The target is a bacterial protein N-acetyltransferase of the RimJ/RimL family.

Target sequence: MFQLETPQLVLRELTEEDAPLMLAVLNDADFLRNVGDRGVRTVDDARRYIVDGPMAMYRQYGFGMYRVELKDGTAIGLCGLVKRDGLDDVDIGFAFLPDFRGQGYALEAAEAVMQYAREQVALKRVVAITLPDNTPSVRLLEKIGLQPEGRITLPNDDDELLLMGWSATPTKN

Starting nanobody, numbered sequentially along the chain: QLQLVESGGGLVQAGGSMRLSCAASRNIDNMPFGWHRQAPGKQRELVAKIYGESPDYADSVKGRFTISRDNTKNTVYLQMNSLKVEDTAVYYCAAYDYYGIRNYWGQGTQVTVSS

The two are predicted to dock like this:
């Protein structure tokens, strides 16, 4: 079974049994504000979301969003890699439950995912998309080696989004 | 990229009925879909959603609105009955593919309920 281990954390593939975690993350106030409402309201909705999203992505690409847990098995959030519609490059994403923010867990998880991306998946580039004023996410992304690369807008979405990126071959030489 | 186009809005008298349609540019079988509305000066609110065949509704529209989908036509519908002046709003369809950067939104369709 795929796993990433860090000093405090275990990252592993989501299963349908993780539907309660997914439901909690997708309905968290910060997720709703920064990412949006995914229309997932019940455990059954969340189970379908896991099957159609992360589980399908593991089969298609060999990576995806992972369950992040403490060593005792306590689920604390999600962190992983996504190949998104509308982006050429693989995206890193993270979303942590409120009680587990501000304690270094997100950084520790994201660093492990970046190392996995570079060394095992052998990606030459990883990007991230965030609201420009989401300062905590921007700072975390900078700490794991991404830099601002510009802004993007999406059809029928008034928000301007910040594109950040990391490349194995620097693009600004 | 998924594009969503609403149609079916317009003027209707209170107590009347109206059906909104949202046509998707590609297959929507594996994603949640919803109808939102935004009245002037108000925040956008979710009024109905459907994932698979499981609908859910805001309390303000329960028993009056029905969401449905026809995946063979890549279309989602909102049947609105017993309309009230308070239902006046721009209605947006929205979808989320797990692979999307953000929710996909339509441009919106105006529904105006006159007394």
């Amino acid at each position: 079974m795929f796993q990433l281990e860090t000093p405090q954390l275990v990252l592993r593939e989501l299963t349908e049994e993780d539907a309660p975690l997914m439901l909690a993350v997708l309905n968290d106030a910060d997720f709703l504000r920064n990412v949006g409402d995914r229309g997932v309201r019940t455990v059954d909705d969340a189970r379908r979301y896991i099957v159609d999203g992360p589980m399908a992505m593991y089969r298609q690409y060999g990576f995806g969003m992972y369950r992040v847990e403490l060593k005792d098995g306590t689920a604390i959030g999600l962190c992983g890699l996504v190949k998104r519609d509308g982006l050429d490059d693989v995206d890193i994403g993270f979303a942590f439950l409120p009680d587990f923010r501000g304690q270094g867990y997100a950084l520790e998880a994201a660093e492990a995912v970046m190392q996995y991306a570079r060394e095992q998946v052998a990606l030459k580039r990883v990007v991230a998309i965030t609201l420009p004023d989401n300062t905590p996410s921007v700072r975390l992304l900078e700490k794991i080696g991404l830099q601002p690369e510009g802004r993007i807008t999406l059809p029928n979405d008034d928000d301007e989004l910040l594109l950040m990126g990391w490349s194995a071959t620097p693009t600004k030489n | 990229q998924l594009q969503l186009v609403e149609s079916g809005g317009g003027l209707v008298q209170a107590g009347g009925s109206m059906r909104l349609s949202c046509a998707a540019s590609r297959n929507i079988d594996n994603m949640p879909f919803g109808w939102h509305r935004q009245a002037p000066g108000k925040q956008r609110e979710l009024v109905a959603k459907i994932y698979g065949e499981s609908p859910d509704y805001a309390d303000s529209v329960k028993g009056r609105f029905t969401i449905s989908r026809d995946n063979t036509k890549n279309t989602v519908y909102l049947q609105m009955n017993s309309l009230k002046v308070e239902d006046t709003a721009v209605y947006y369809c929205a979808a989320y593919d797990y692979y999307g950067i953000r929710n996909y939104w339509g441009q919106g369709t105006q529904v105006t309920v006159s007394s």

All structures here, and all verdicts on whether a mutation strengthens, weakens or preserves binding, are computed rather than measured.

Round 1. Judge the nanobody's Y96K variant: does predicted binding to the target drop?

Result: Yes, it drops sharply. Tyr96, in the binder's CDR3 loop, rests against target Arg38. Lysine would replace an aromatic ring with a positive charge beside that arginine, a plausible penalty, though the variant has no reliable pose to confirm it.

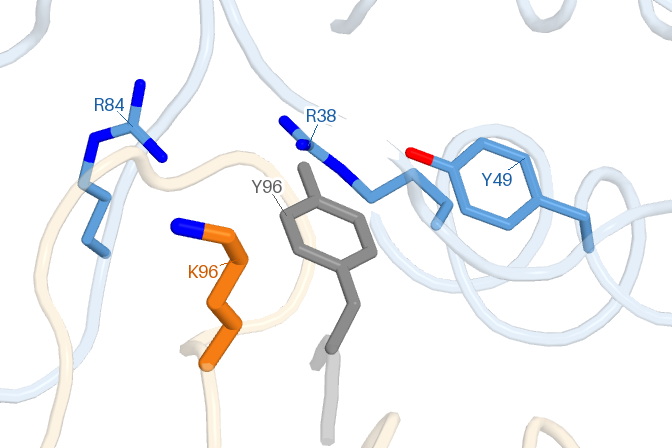
Y96K near target Arg38, Tyr49 and Arg84, with the old side chain gray, the new one orange and target residues blue. The close-ups each come from a single predicted structure, whose polar contacts are dashed; the text follows the consensus of the predictions, so the two can differ.

Round 2. Does Y96K+R102G compromise predicted binding relative to the working design, still the starting nanobody?

Result: Yes, severely, and no dependable pose emerges. Besides changing Tyr96, this removes CDR3's Arg102, which forms salt bridges with target Asp157 and Asp159, lies against Leu154 and Leu161, and hydrogen-bonds to the Val35 backbone.

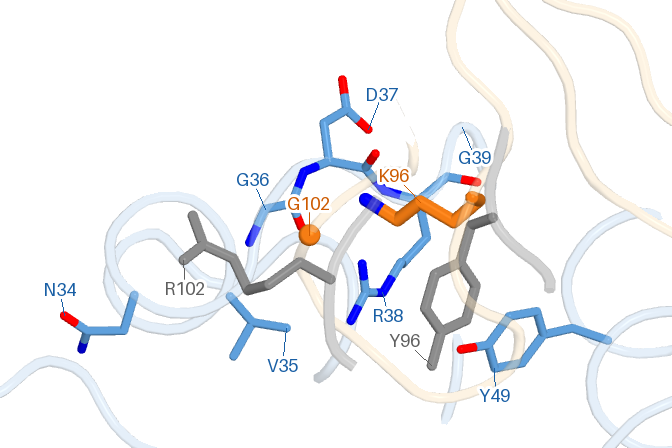
Y96K+R102G overlaid on the earlier pose, near target Val35, Arg38 and Tyr49.

Round 3. Rate Y51A+I101V: helps, hurts, or neutral?

Result: Predicted to hurt badly. Tyr51 in CDR2 contacts target Val40 and Asp45 and hydrogen-bonds with Arg48, Tyr49 and Asp52. Ile101 in CDR3 nestles against target Arg84, Leu87, Ile129 and Leu154. Smaller side chains may leave gaps, but the pose is uncertain and neither mutation is isolated.

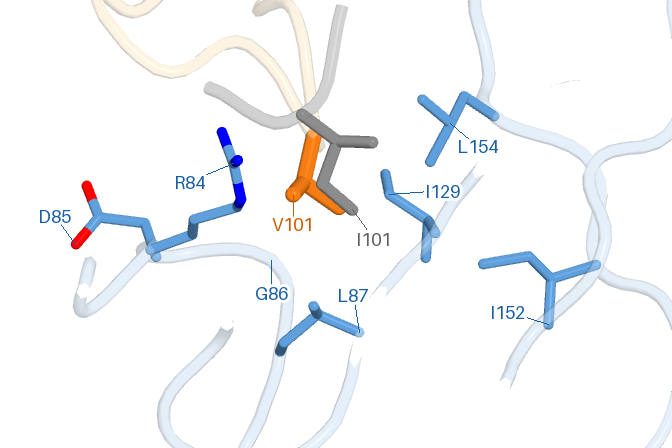
I101V among target Leu87, Ile129 and Leu154.

Round 4. Would you call D56Q a gain or a loss for binding?

Result: Seemingly a loss, and a large one in the prediction. Asp56 in CDR2 only grazes target Arg41, and the variant cannot be placed reliably. Lost charge attraction may contribute, but so faint a contact explains little.

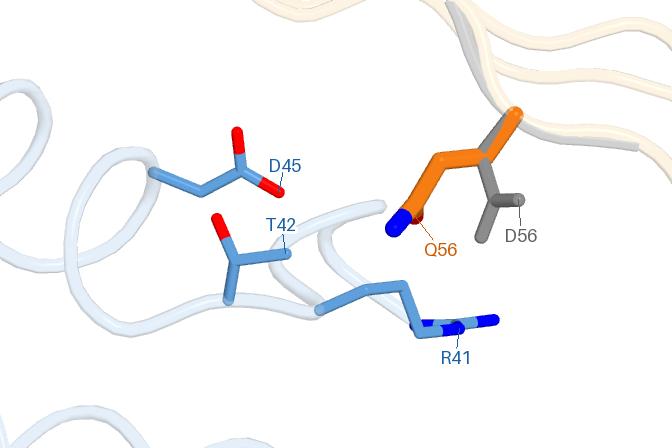
D56Q overlaid on the earlier pose, near target Arg41, Thr42 and Asp45.

Round 5. Weaker or stronger: the binder with R102G alone?

Result: Much weaker, as modelled. Glycine forfeits the salt bridges to target Asp157 and Asp159 and merely brushes Leu154. A new bridge from binder Asp97 to target Arg84 does not compensate. Arginine probably suits this site because its charged tip meets the aspartates while its long stem covers leucines.

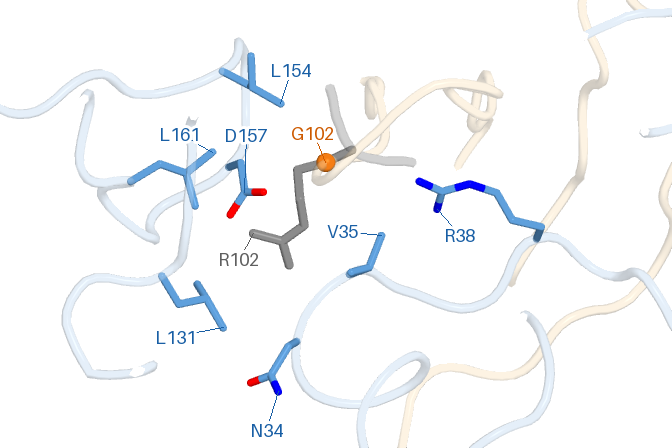
R102G near target Leu154, Asp157 and Leu161.

Round 6. How would you characterise the binding outcome of Y51V+R102Y?

Result: Greatly impaired predicted binding, with no trustworthy pose. Valine lacks the reach and hydroxyl of binder Tyr51, while tyrosine at 102 offers bulk but no charge for the target's aspartates. Either or both could be responsible.

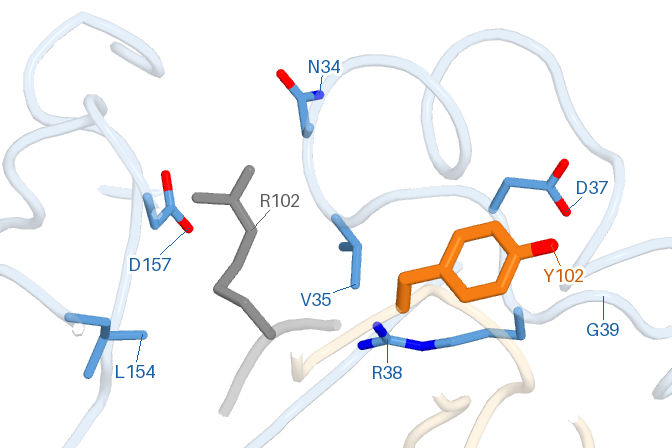
R102Y overlaid on the earlier pose, near target Val35, Leu154 and Asp157.

Round 7. Judge the Y96Q+Y98L variant: does predicted binding drop?

Result: Yes, it drops. Tyr98 in CDR3 fits against target Tyr49, Gly53, Pro54, Met57 and Val82, a largely nonpolar patch suited to a broad ring. In the variant the binder shifts: its Leu98 meets target Tyr49 and Asp52, and its Gln96 hardly reaches target Arg38.

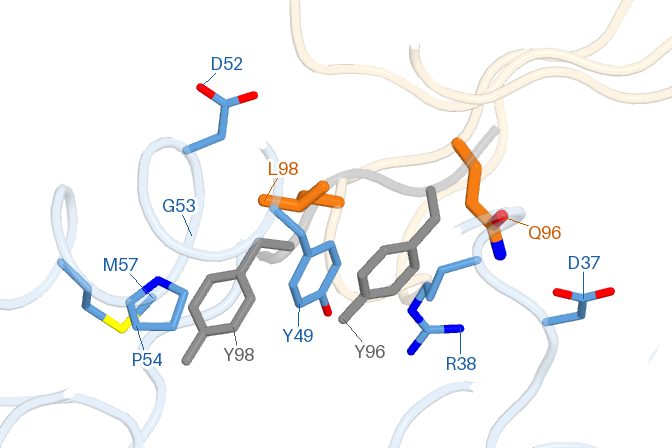
Y96Q+Y98L near target Arg38, Tyr49, Asp52 and Met57.

Round 8. Does G100S compromise binding relative to the working design?

Result: No, it is a predicted improvement, and G100S is carried forward. This CDR3 position keeps its backbone hydrogen bond to target Arg84 and adds a hydrogen bond to Arg38. Serine seems small enough to fit while supplying a polar group. Binder Arg102 also gains packing against target Asp159.

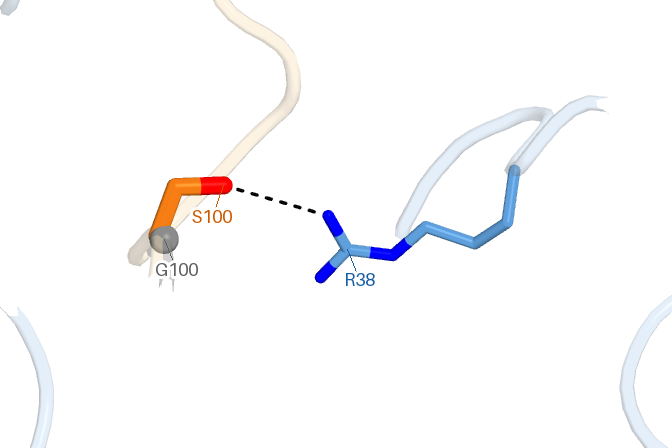
G100S beside target Arg38.

Round 9. Rate I101L+R102A: helps, hurts, or neutral?

Result: Expected to hurt greatly, with the pose left unresolved. Alanine cannot form salt bridges with target Asp157 and Asp159, echoing R102G. Leucine stays hydrophobic, but whether it suits the target's Leu87, Ile129 and Leu154 cannot be read from this pair.

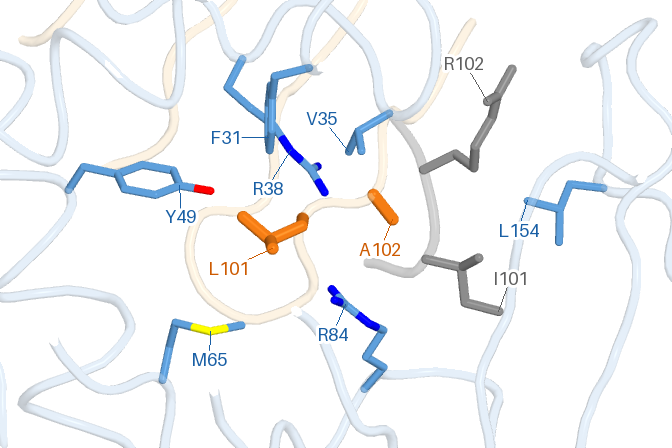
I101L+R102A overlaid on the earlier pose, near target Val35, Arg84 and Leu154.

Round 10. Is Y98I+R102Y a gain or a loss for binding, in your view?

Result: A heavy predicted loss. The binder shifts, and its Ile98 retains only target Tyr49 from the patch that tyrosine covered. Binder Tyr102 lies against target Gly86, Leu154 and Pro155 without salt bridges, and the hydrogen bond from Ser100 to target Arg38 disappears.

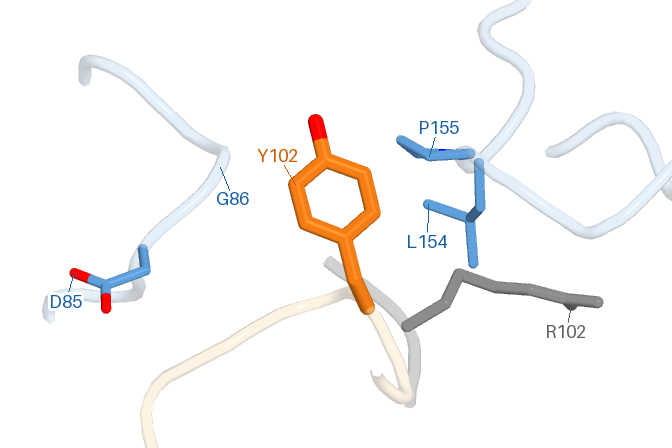
R102Y near target Gly86, Leu154 and Pro155, with the old binder overlaid on the new pose.

Round 11. Weaker or stronger: the binder with P32L?

Result: Predicted to be weaker. Pro32 in CDR1 touches target Gly39, whereas leucine leans on Arg38. Binder Lys49 trades its salt bridge with target Asp45 for one with Asp37 and sits near the like charge of Arg41. That rearrangement may account for the cost.

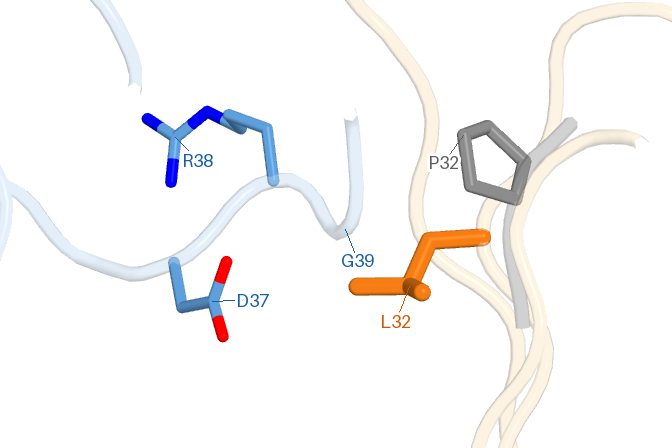
P32L beside target Asp37, Arg38 and Gly39.

Round 12. How would you characterise the binding outcome of N30S+F33M?

Result: Improved predicted binding, so both CDR1 mutations join the working design. Ser30 touches target Asp52 as asparagine did, and position 33 has no lasting target contact before or after. Binder Tyr51 gains a hydrogen bond to the target's Arg48 backbone, suggesting an indirect effect that cannot be assigned to either mutation.

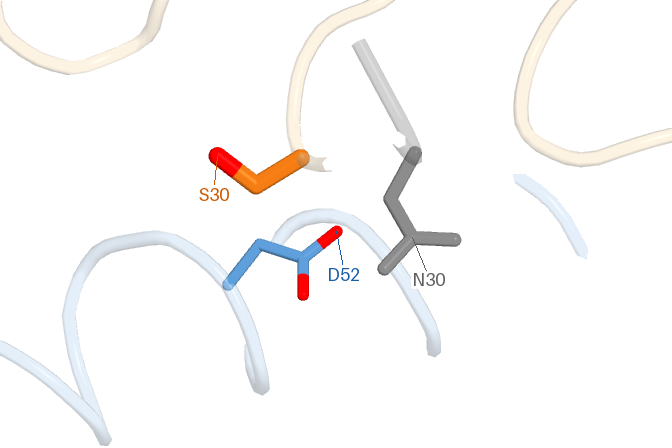
N30S beside target Asp52.

Round 13. Judge the S100R variant: does predicted binding drop?

Result: Yes, steeply, and no convincing pose remains. Binder Ser100 hydrogen-bonds with target Arg38 and Arg84. Another arginine between them would probably bring both crowding and charge repulsion.

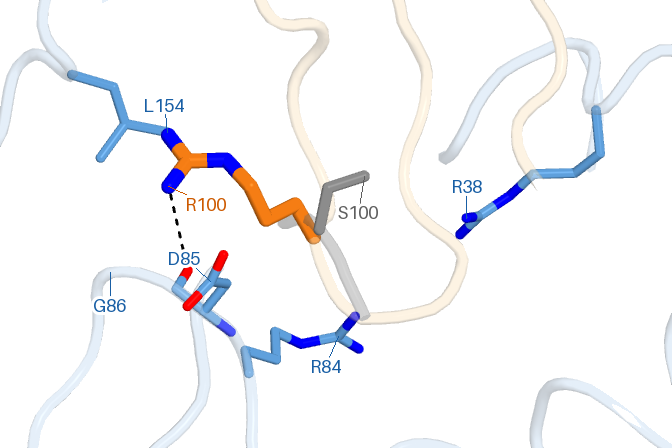
S100R near target Arg38, Arg84 and Asp85.

Round 14. Does M31F compromise binding relative to the working design?

Result: No, computed binding improves, and M31F is kept. Neither side chain makes steady contact with the target, so phenylalanine may act by reshaping CDR1. Binder framework residues His36 and Leu46 now meet target Asp37 and Arg41, respectively, although binder Arg26 loses its salt bridge to target Asp85.

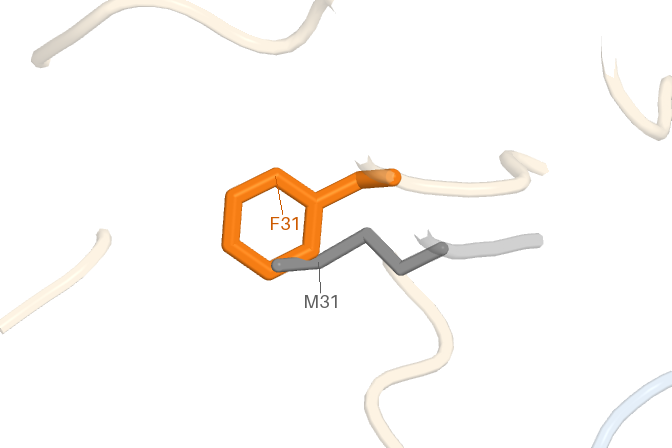
M31F, with no target residue close enough to be drawn.

Round 15. Rate Y96L: helps, hurts, or neutral?

Result: It hurts predicted binding considerably. Binder Tyr96 lies against target Arg38 and Gly39, while leucine touches Gly36, Asp37 and Arg38. The newly gained framework contacts vanish, as does the bridge from binder Lys49 to target Asp45. Since both lysine and uncharged leucine fare poorly, the tyrosine ring itself probably matters.

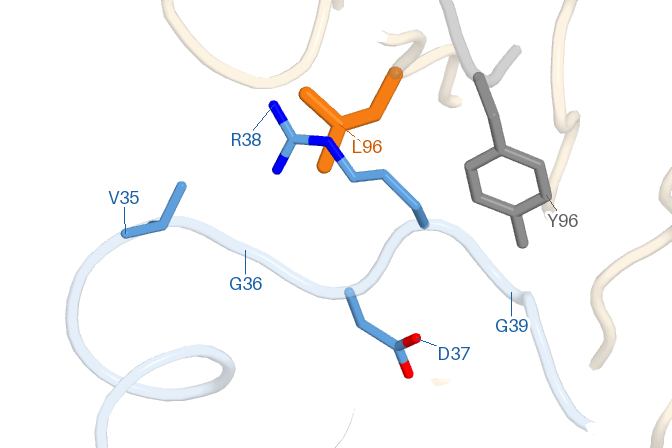
Y96L beside target Gly36, Asp37, Arg38 and Gly39.

Round 16. Would you expect Y51R+Y98I to be a gain or a loss for binding?

Result: A major loss by prediction, with no reliable pose. Two of the binder's broadly contacting rings go at once. Arginine at 51 may be repelled by target Arg48, and isoleucine at 98 may cover too little of the patch around target Pro54, but their shares are unknown.

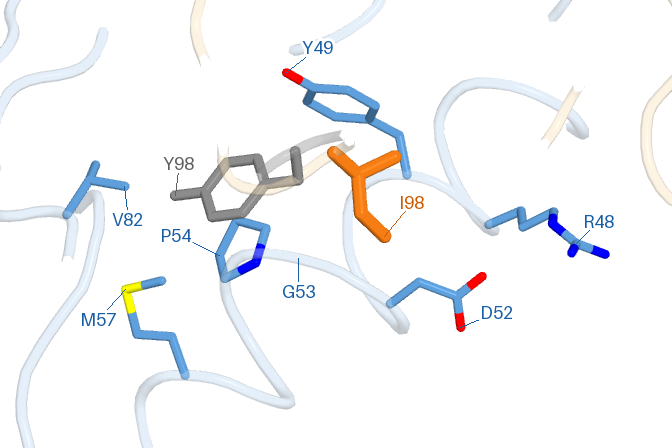
Y98I overlaid on the earlier pose, near target Tyr49, Pro54 and Met57.

Round 17. Weaker or stronger: the binder with S100G?

Result: Far weaker, as computed. The restored glycine keeps a backbone hydrogen bond to target Arg38 but loses the one to Arg84, and binder Tyr98 leaves target Pro54. Ser100 now bonds through its backbone in the working design, so its advantage may lie in steadying the loop.

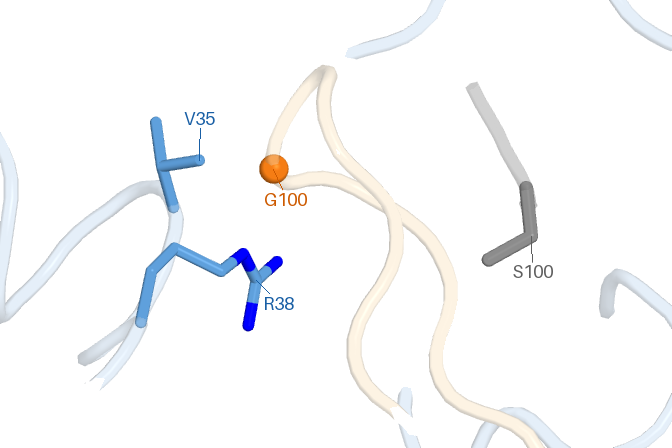
S100G near target Val35 and Arg38, with the old binder overlaid on the new pose.

Round 18. How would you characterise the binding outcome of P32Y+Y99F?

Result: Severely impaired predicted binding, with an uncertain pose. Binder Tyr99 touches target Met57 and hydrogen-bonds to the backbones of Asp52 and Asp85; phenylalanine lacks the hydroxyl for the Asp52 bond. Binder Pro32 no longer has a steady target contact, but replacing it could disturb CDR1. The two effects cannot be separated.

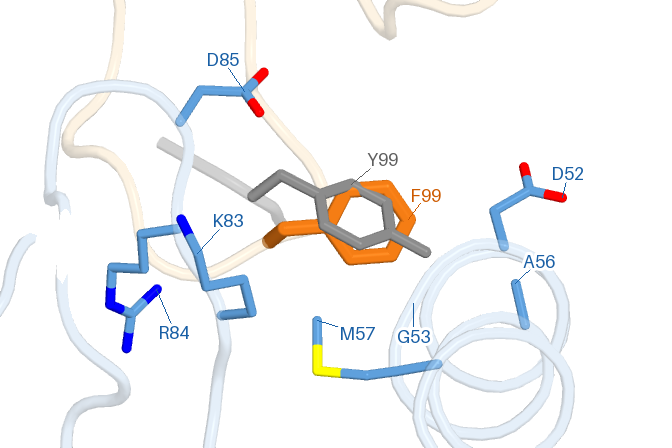
Y99F overlaid on the earlier pose, near target Asp52, Met57 and Asp85.

The best design overall carries N30S+M31F+F33M+G100S. It is predicted to bind far better than the starting nanobody, with a confidently modelled interface.

Final sequence: QLQLVESGGGLVQAGGSMRLSCAASRNIDSFPMGWHRQAPGKQRELVAKIYGESPDYADSVKGRFTISRDNTKNTVYLQMNSLKVEDTAVYYCAAYDYYSIRNYWGQGTQVTVSS

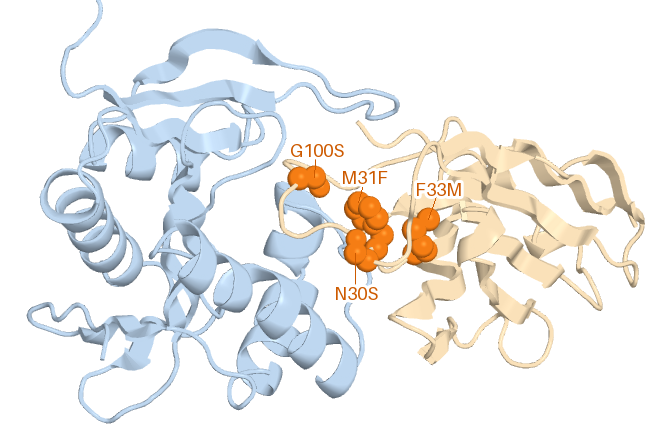
The final complex, with the target pale blue, the binder pale orange and side chains that differ from the start as orange spheres.

The predictions favor a binder whose CDR3 carries most of the interface. The clearest preferences are tyrosine at 96 against target Arg38, a small serine at 100 between target Arg38 and Arg84, and arginine at 102 reaching target Asp157 and Asp159.

Contacts and paired mutations also support, less directly, tyrosines at 98 and 99 near target Met57, a hydrophobic isoleucine at 101 against target Leu87, Ile129 and Leu154, and CDR2's Tyr51 against target Val40, Asp45 and Arg48. Nearby, binder Lys49 pairs with target Asp45, and binder Asp56 appears worth keeping despite its scant contact. In CDR1, the predictions favor Phe31 and the Ser30 and Met33 pair, apparently for indirect reasons, with Pro32 retained.

They disfavor adding positive charge beside target Arg38, removing it at binder position 102, returning position 100 to glycine, and exchanging the interface tyrosines for nonaromatic side chains.